# Editing a minibinder against a MarR family regulator

The target is a MarR family winged helix-turn-helix transcriptional regulator from Butyricicoccus: MNDCGLHADDLGYLIKQISDKMRANADAVFRKHGLTYSQVHVLSFVQACGGSATQKEIEIYLDVSHPTIVGLVSRLEKSGFVTSHVDENNRRNKIVCVTKKAQQTRESLEIERQKTERRLEQALGQQEREQLMHLLSRLSQIL

The starting design is a 65-residue minibinder: SERERVALLRRRMTRALRRAIRRASGADRDRLRSLLREVPHYTNARSLASFFFRVSRFIARIAAQ

In silico complex, binder last:
């Protein structure tokens, strides 16, 4: 049966607390640019693919339903972050392309990410940050 | 179709990493090569997608330079 097991001051609790705070901070930054967390994931994937990807590829990447991806792409297009057009080789398939607005926003989001990393380094010192990264990486491998 | 999803993500990630490696230098290139070596260790689509997001953020940083 469901035994909570988690102690308030164990590693699991602390990792979750930090993760929740980092997510909330990221969401606030994304909202300043008119984006949700899911929308940033879409843009990051398409940009990593060289600037365009099919809607089906994005659906597979996010592991979401077809109606969900259609809605996400529609909102991104309405906001000017992507354009879409029908794939000439498969007319049931949409090709999603990032715009200059998306590229400029990516640059701004990276600056914000670097500011956050710098704050963490200043709070811990560079040596402690490197040690913490190593330890977290080890934990990630066993979980 | 899990196999098809894994194959797609692996292909896209590998292509993206190799393109970024060609454009990068120094420590960035070394880190990108290390990430490329991690790809075979991910055997399901969910873990590959999570890893790809991490990779895509790093590639975007390098591309913005």
């Amino acid at each position: 049966m469901n035994d909570c097991g988690l102690h308030a001051d164990d590693l699991g609790y602390l990792i979750k607390q930090i993760s929740d705070k980092m997510r909330a901070n990221a969401d606030a930054v994304f909202r300043k640019h008119g984006l949700t967390y899911s929308q940033v994931h879409v843009l990051s994937f398409v940009q990593a693919c060289g600037g365009s990807a099919t809607q089906k590829e994005i659906e597979i990447y996010l592991d979401v339903s077809h109606p969900t991806i259609v809605g996400l792409v529609s909102r991104l297009e309405k906001s000017g972050f992507v354009t879409s057009h029908v794939d000439e080789n498969n007319r049931r398939n949409k090709i999603v392309c990032v715009t200059k607005k998306a590229q400029q926003t990516r640059e701004s989001l990276e600056i914000e990410r670097q500011k956050t990393e710098r704050r963490l380094e200043q709070a811990l010192g560079q040596q402690e940050r490197e040690q913490l990264m190593h330890l977290l990486s080890r934990l990630s491998q066993i979980l | 179709s899990e196999r098809e999803r894994v194959a797609l993500l692996r292909r896209r990630m590998t292509r993206a990493l190799r393109r970024a490696i060609r454009r990068a230098s120094g420590a960035d290139r070394d880190r990108l090569r290390s990430l490329l070596r991690e790809v075979p260790h991910y055997t399901n689509a969910r873990s590959l997608a999570s890893f790809f997001f991490r990779v895509s953020r790093f590639i975007a940083r390098i591309a913005a330079q």

The site is mostly helical. The binder's helix 1 lies against target Cys49, Glu57, Ile60, Tyr61 and Asp63, while helix 3 covers target His41, Ser44, Phe45 and Ala48 and reaches Arg113. All structures and binding outcomes here are computed, not measured.

Each variant is made from the running best, initially the starting design, and compared with it. Edits always refer to the binder.

## 1. F52D

Does F52D strengthen predicted binding?

Result: No, it gets much weaker. Binder Phe52 rests against target Phe45 and Ala48, and with aspartate there, no reliable pose emerges. Burying a charge on this nonpolar patch is probably costly.

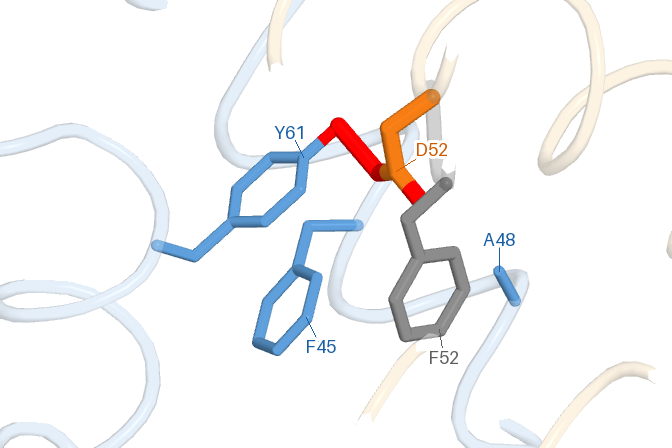
F52D beside target Phe45, Ala48 and Tyr61, with the old side chain gray, the new one orange and target residues blue. Throughout, dashed lines are the polar contacts of just the one model drawn; some don't hold up in repeat predictions, and the text doesn't count them.

## 2. S56Y, A60T

With S56Y and A60T, is the binder expected to hold on more firmly?

Result: No, less firmly. Binder Tyr56 adds contacts with target Gln47 and Ala48, while Thr60, like alanine, only grazes target Arg106. Binder Arg61 leaves target Glu110, but the contacts don't clearly explain the decline.

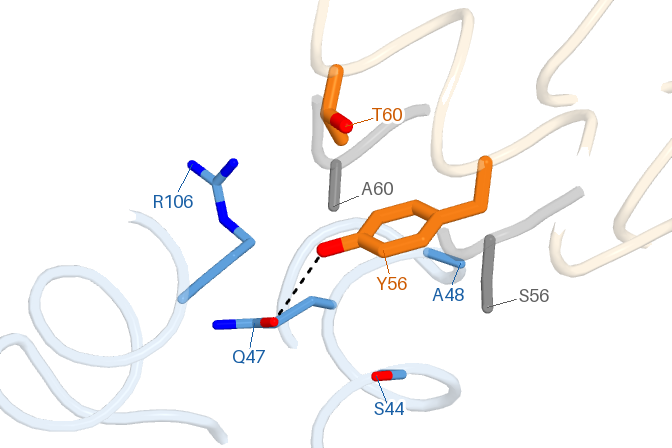
S56Y and A60T near target Ser44, Gln47, Ala48 and Arg106.

## 3. A60I

Up, down or flat: predicted binding after A60I?

Result: Up. Alanine hardly reaches target Arg106, whereas isoleucine settles against target Gln47 and Ala48, probably filling empty space. Binder Arg12, Phe52 and Ile59 also gain packing. A60I carries forward.

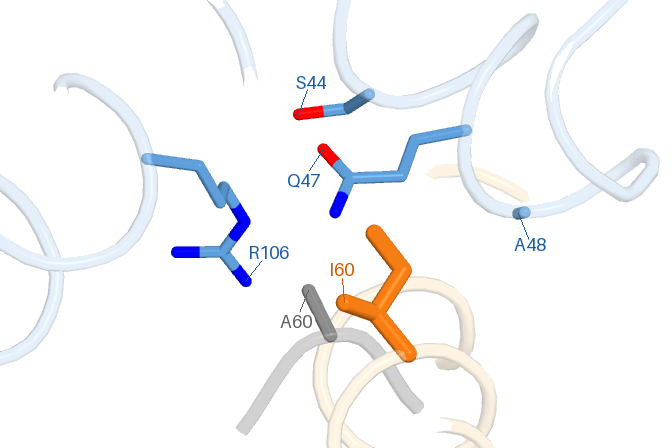
A60I near target Gln47, Ala48 and Arg106.

## 4. L8A, L9E, R19L, S56P

Do L8A, L9E, R19L and S56P strengthen modelled binding?

Result: No, it weakens sharply, leaving no dependable pose. Binder Leu8 and Leu9 normally cover target Glu57, Ile60 and Tyr61, while Arg19 and Ser56 contribute little contact. Losing the leucines could be responsible, as could putting proline in a helix.

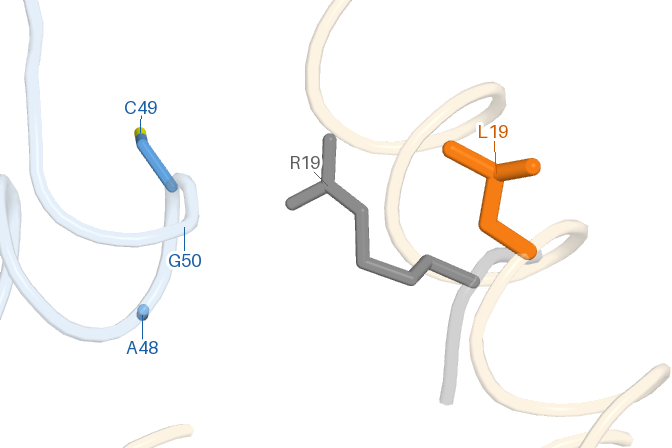
R19L near target Ala48, Cys49 and Gly50, with the variant laid onto the earlier pose.

## 5. L8M, R19H, F52L, I59L

Would L8M, R19H, F52L and I59L give a firmer predicted hold?

Result: No, a far looser one. Binder Met8 keeps leucine's partners, and His19 gives up only marginal contacts. However, Leu52 loses target Ala48 and Cys49, and Leu59 only skims Ala48. Thinner packing around that alanine is a plausible cause.

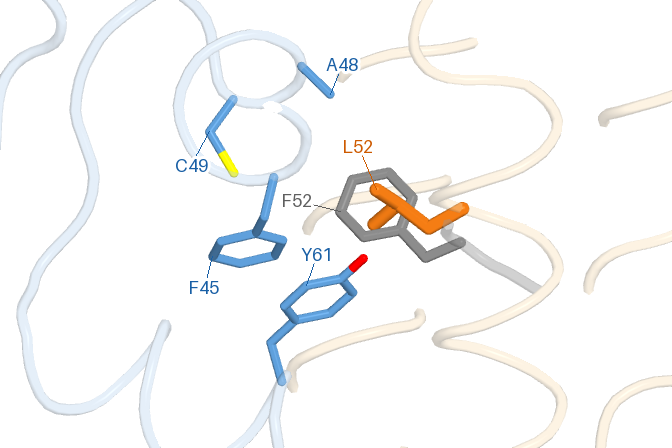
F52L against target Phe45, Ala48, Cys49 and Tyr61.

## 6. R46Y, F53L, S56N, R57K

Up, down or flat: computed binding after R46Y, F53L, S56N and R57K?

Result: Far down. Binder Leu53 lacks phenylalanine's packing against target His41 and Ser44, Asn56 touches only lightly, and Tyr46 and Lys57 find no lasting partner. Binder Arg5 also loses its salt bridge to target Asp63. The missing ring at 53 may matter, though it isn't tested alone.

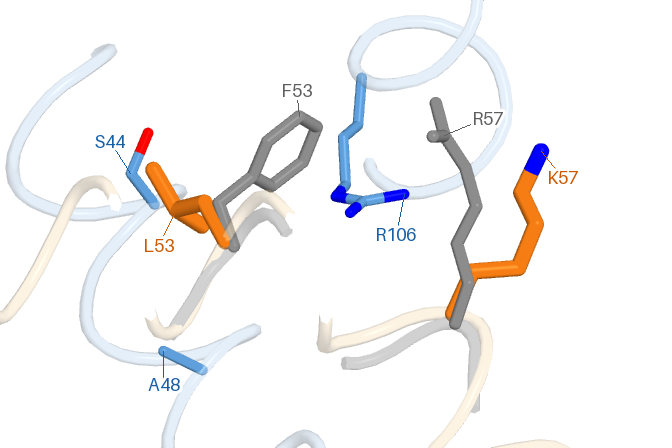
F53L and R57K near target Ser44, Ala48 and Arg106, with the old binder laid onto the new pose.

## 7. L9F

Does L9F tighten the predicted grip?

Result: No, it loosens greatly. Binder Leu9 contacts target Ile60 and Tyr61, but phenylalanine keeps only Tyr61. Binder Arg12 and Phe52 lose packing too, suggesting that the rigid ring fits poorly and disturbs its neighbours.

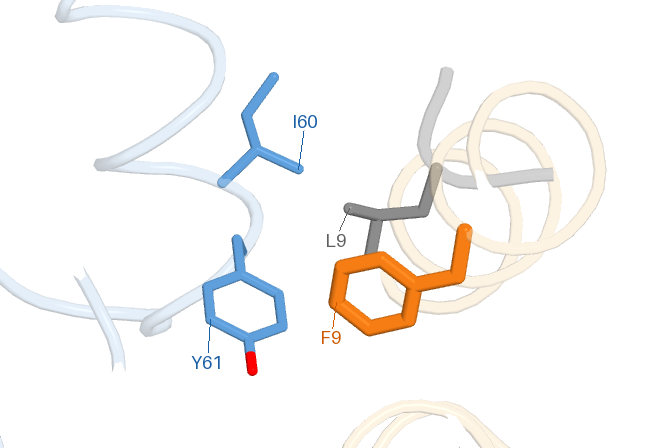
L9F beside target Ile60 and Tyr61.

## 8. R12A, R57L

With R12A and R57L, is a firmer hold expected?

Result: No, a weaker one. Binder Ala12 cannot make arginine's salt bridge to target Glu57 or its hydrogen bond to the Ser52 backbone, and Leu57 loses target Arg113. Binder Arg15 picks up the bridge, perhaps cushioning the loss.

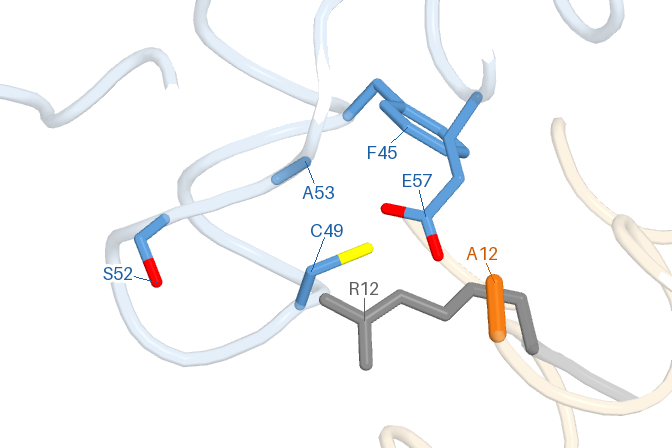
R12A near target Cys49, Ser52 and Glu57.

## 9. R12H, A49F

Up, down or flat: modelled binding after R12H and A49F?

Result: Steeply down. Binder His12 trades the salt bridge to target Glu57 for a hydrogen bond, while Phe49 meets target Tyr61 as alanine does. The pose shifts, and helix 3 loses contacts with target His41, Ala48 and Cys49. Either edit could drive the movement.

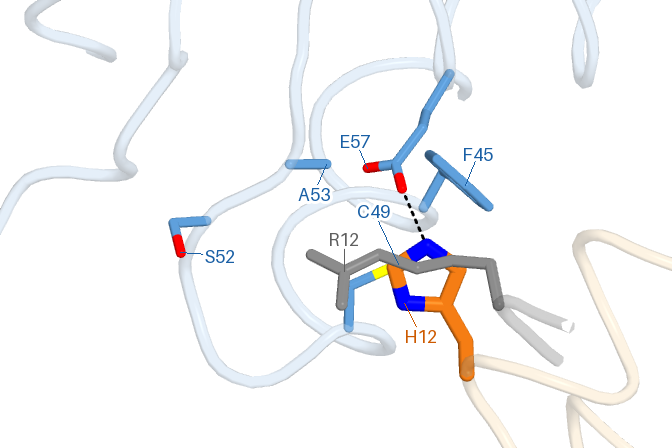
R12H near target Phe45, Cys49 and Glu57.

## 10. L8E, R12K, R46G, I60L

Do L8E, R12K, R46G and I60L improve predicted binding?

Result: No, it falls drastically, and the binder can't be placed with confidence. Binder Glu8 may repel target Glu57, and glycine may loosen helix 3. Even the conservative swaps could disturb Arg12's salt bridge and binder Ile60's fit against target Gln47 and Ala48.

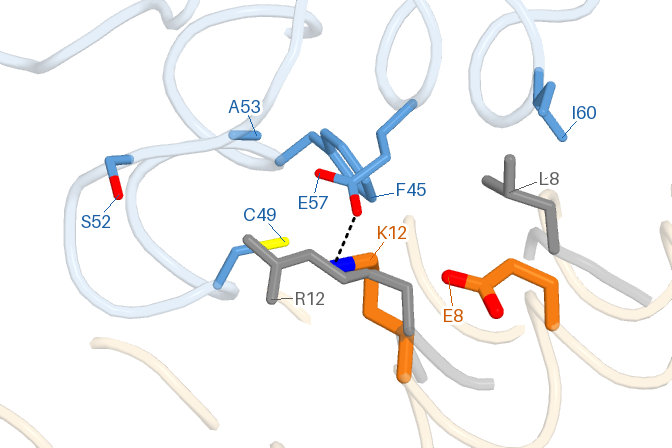
R12K and L8E near target Cys49, Glu57 and Ile60.

## 11. L9R, A49I

Would L9R and A49I make the modelled hold firmer?

Result: No, much less firm, with no trustworthy pose. Both original binder residues lean on target Tyr61, and Leu9 also meets target Ile60. A charge at 9 probably suits this greasy surface badly, although isoleucine may contribute.

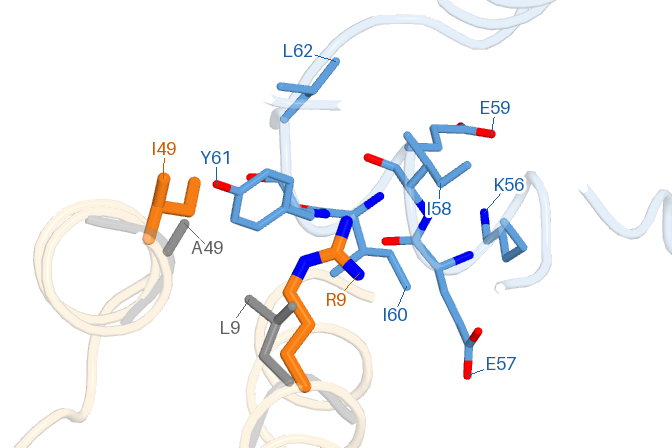
L9R and A49I near target Ile60 and Tyr61, with the variant laid onto the earlier pose.

## 12. L8D, I60Y

Up, down or flat: predicted binding after L8D and I60Y?

Result: Far down, without a settled pose. Aspartate replaces a binder leucine lying against target Glu57 and Ile60, inviting charge repulsion. Tyrosine may be too bulky for the space beside target Gln47 and Ala48.

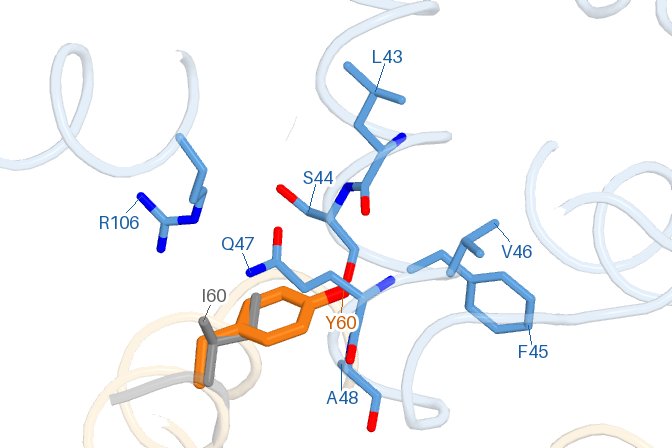
I60Y near target Gln47, Ala48 and Arg106, with the variant laid onto the earlier pose.

## 13. R5K, R19Q, A49R, F53Y

Do R5K, R19Q, A49R and F53Y strengthen computed binding?

Result: Yes, it gets stronger. Where alanine meets only target Tyr61, binder Arg49 adds a salt bridge to target Asp63 and hydrogen bonds to the target backbone at Ile60 and Tyr61. Binder Lys5 gives up its own Asp63 bridge, Tyr53 retains target His41, and Gln19 stays peripheral. Arg49's network is an appealing explanation, but no edit is isolated. All four carry forward.

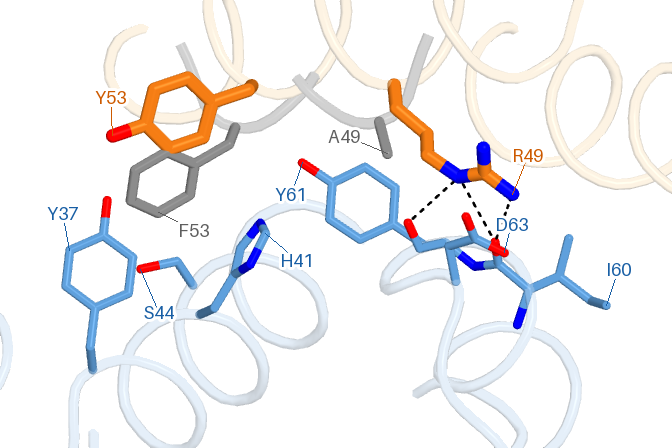
F53Y and A49R near target Tyr37, His41, Ile60, Tyr61 and Asp63.

## 14. S56E, A63L

With S56E and A63L, is the binder predicted to hold on more firmly?

Result: Yes, more firmly. Binder Ser56 only brushes target Ala48, but the longer glutamate lies along Ser44, Ala48 and Tyr61 and hydrogen-bonds to that tyrosine. Binder Leu63 reaches target Ala48, where alanine has no steady contact. Either may help, and both carry forward.

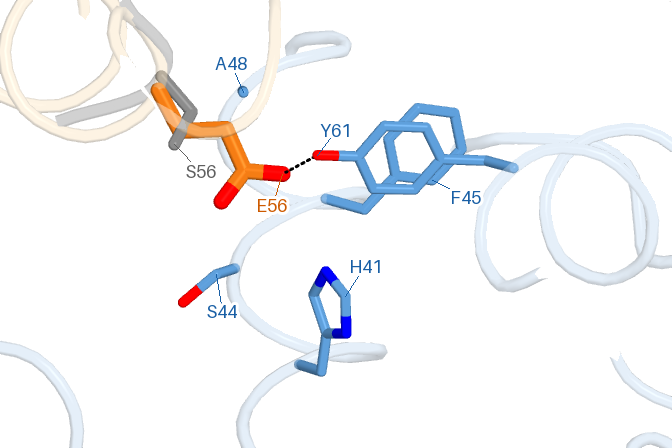
S56E among target Ser44, Ala48 and Tyr61.

## 15. R12Q, R49E, E56K, R57Q

Up, down or flat: expected binding after R12Q, R49E, E56K and R57Q?

Result: Sharply down. Binder Gln12 and Glu49 lose the salt bridges to target Glu57 and Asp63, and Lys56 loses the hydrogen bond to target Tyr61. Binder Gln57 makes only glancing contacts. Breaking several polar pairings together probably explains the drop.

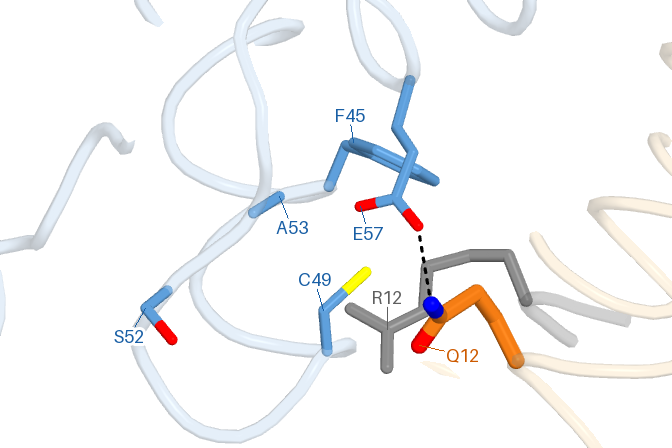
R12Q near target Phe45, Cys49 and Glu57.

## 16. M13I, Y53W, R57Q, I59V

Do M13I, Y53W, R57Q and I59V strengthen predicted binding?

Result: No, it stays roughly level. Binder Ile13 loses target Tyr61, and Trp53 keeps target His41 but drops a hydrogen bond to Tyr37. Binder Gln57 swaps a like-charge encounter with target Arg113 for a hydrogen bond to Ser44, while Val59 retains target Ala48. Gains and losses may cancel, and the running best stands.

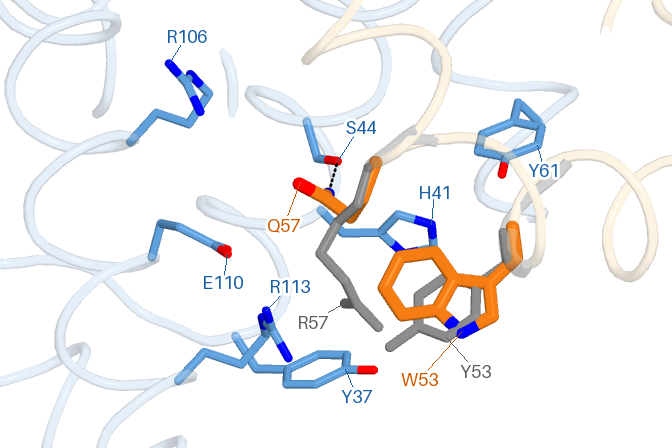
Y53W and R57Q near target Tyr37, His41, Ser44 and Arg113.

## 17. R49Y

Would R49Y give a firmer modelled hold?

Result: No, about as firm as before. Binder Tyr49 gives up the bridge to target Asp63 and the backbone hydrogen bonds, but keeps target Tyr61 and adds packing and a hydrogen bond with His41. The bridge appears replaceable, though Arg49 stays in the running best.

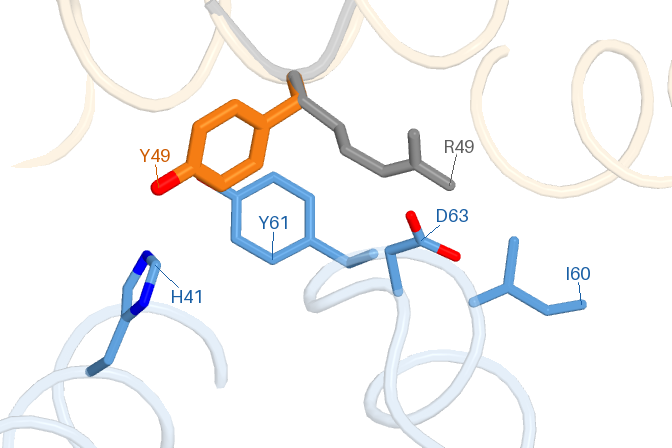
R49Y near target His41, Tyr61 and Asp63.

## 18. R12Y

Up, down or flat: computed binding after R12Y?

Result: Down. Binder Tyr12 rests on target Glu57 and Ile60, without arginine's salt bridge or its contacts with target Phe45 and Cys49. Binder Leu8 loses its packing, perhaps displaced by the ring.

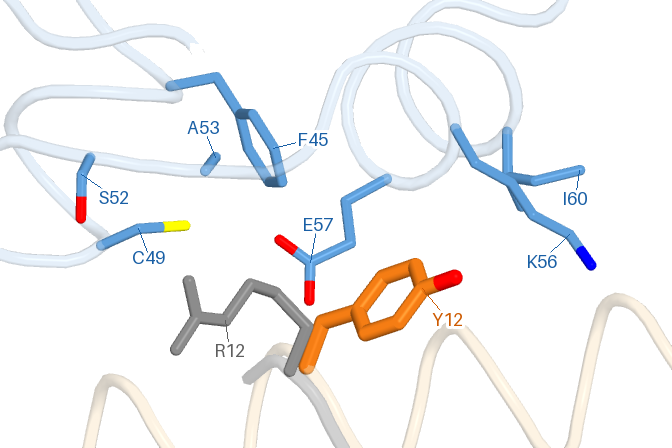
R12Y near target Phe45, Cys49, Glu57 and Ile60.

## The overall best

Variant 14 is predicted to bind far better than the start and carries R5K, R19Q, A49R, F53Y, S56E, A60I and A63L: SEREKVALLRRRMTRALRQAIRRASGADRDRLRSLLREVPHYTNARSLRSFFYRVERFIIRILAQ

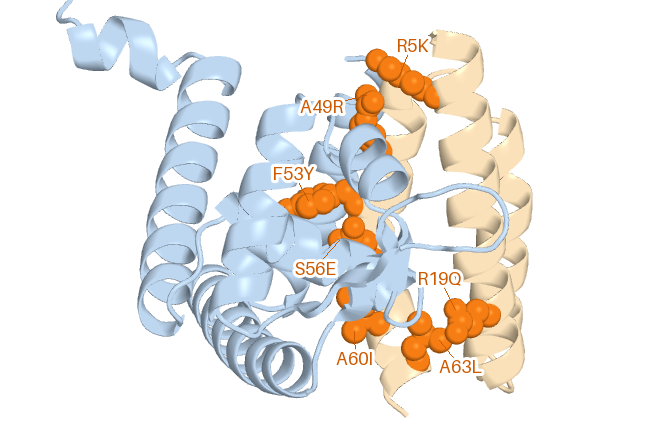
The final complex, with the target pale blue, the binder pale orange and side chains that differ from the start as orange spheres.

## What this target wants

On binder helix 1, the predictions favor leucines at 8 and 9 over target Ile60, with Leu9 also meeting Tyr61, and arginine at 12 paired with target Glu57. Every variant replacing one of these fares worse, although only L9F and R12Y are tested alone.

On helix 3, they favor Phe52 against target Phe45 and Ala48, and an aromatic ring at 53 beside target His41. Isoleucine at binder 60 is the one gain traced to a single edit, and with Ile59 and Leu63 it forms a nonpolar cluster around target Ala48. Binder Glu56, bonded to target Tyr61, is favored together with Leu63. Binder position 49 does about equally well with arginine or tyrosine, both of which combine packing with hydrogen bonding.

The predictions argue against aspartate at binder 52, a phenyl ring at 9 and giving up Arg12. Less directly, since the evidence comes from combined edits, they also discourage charges at 8 or 9, leucine at 52 or 53, and proline at 56.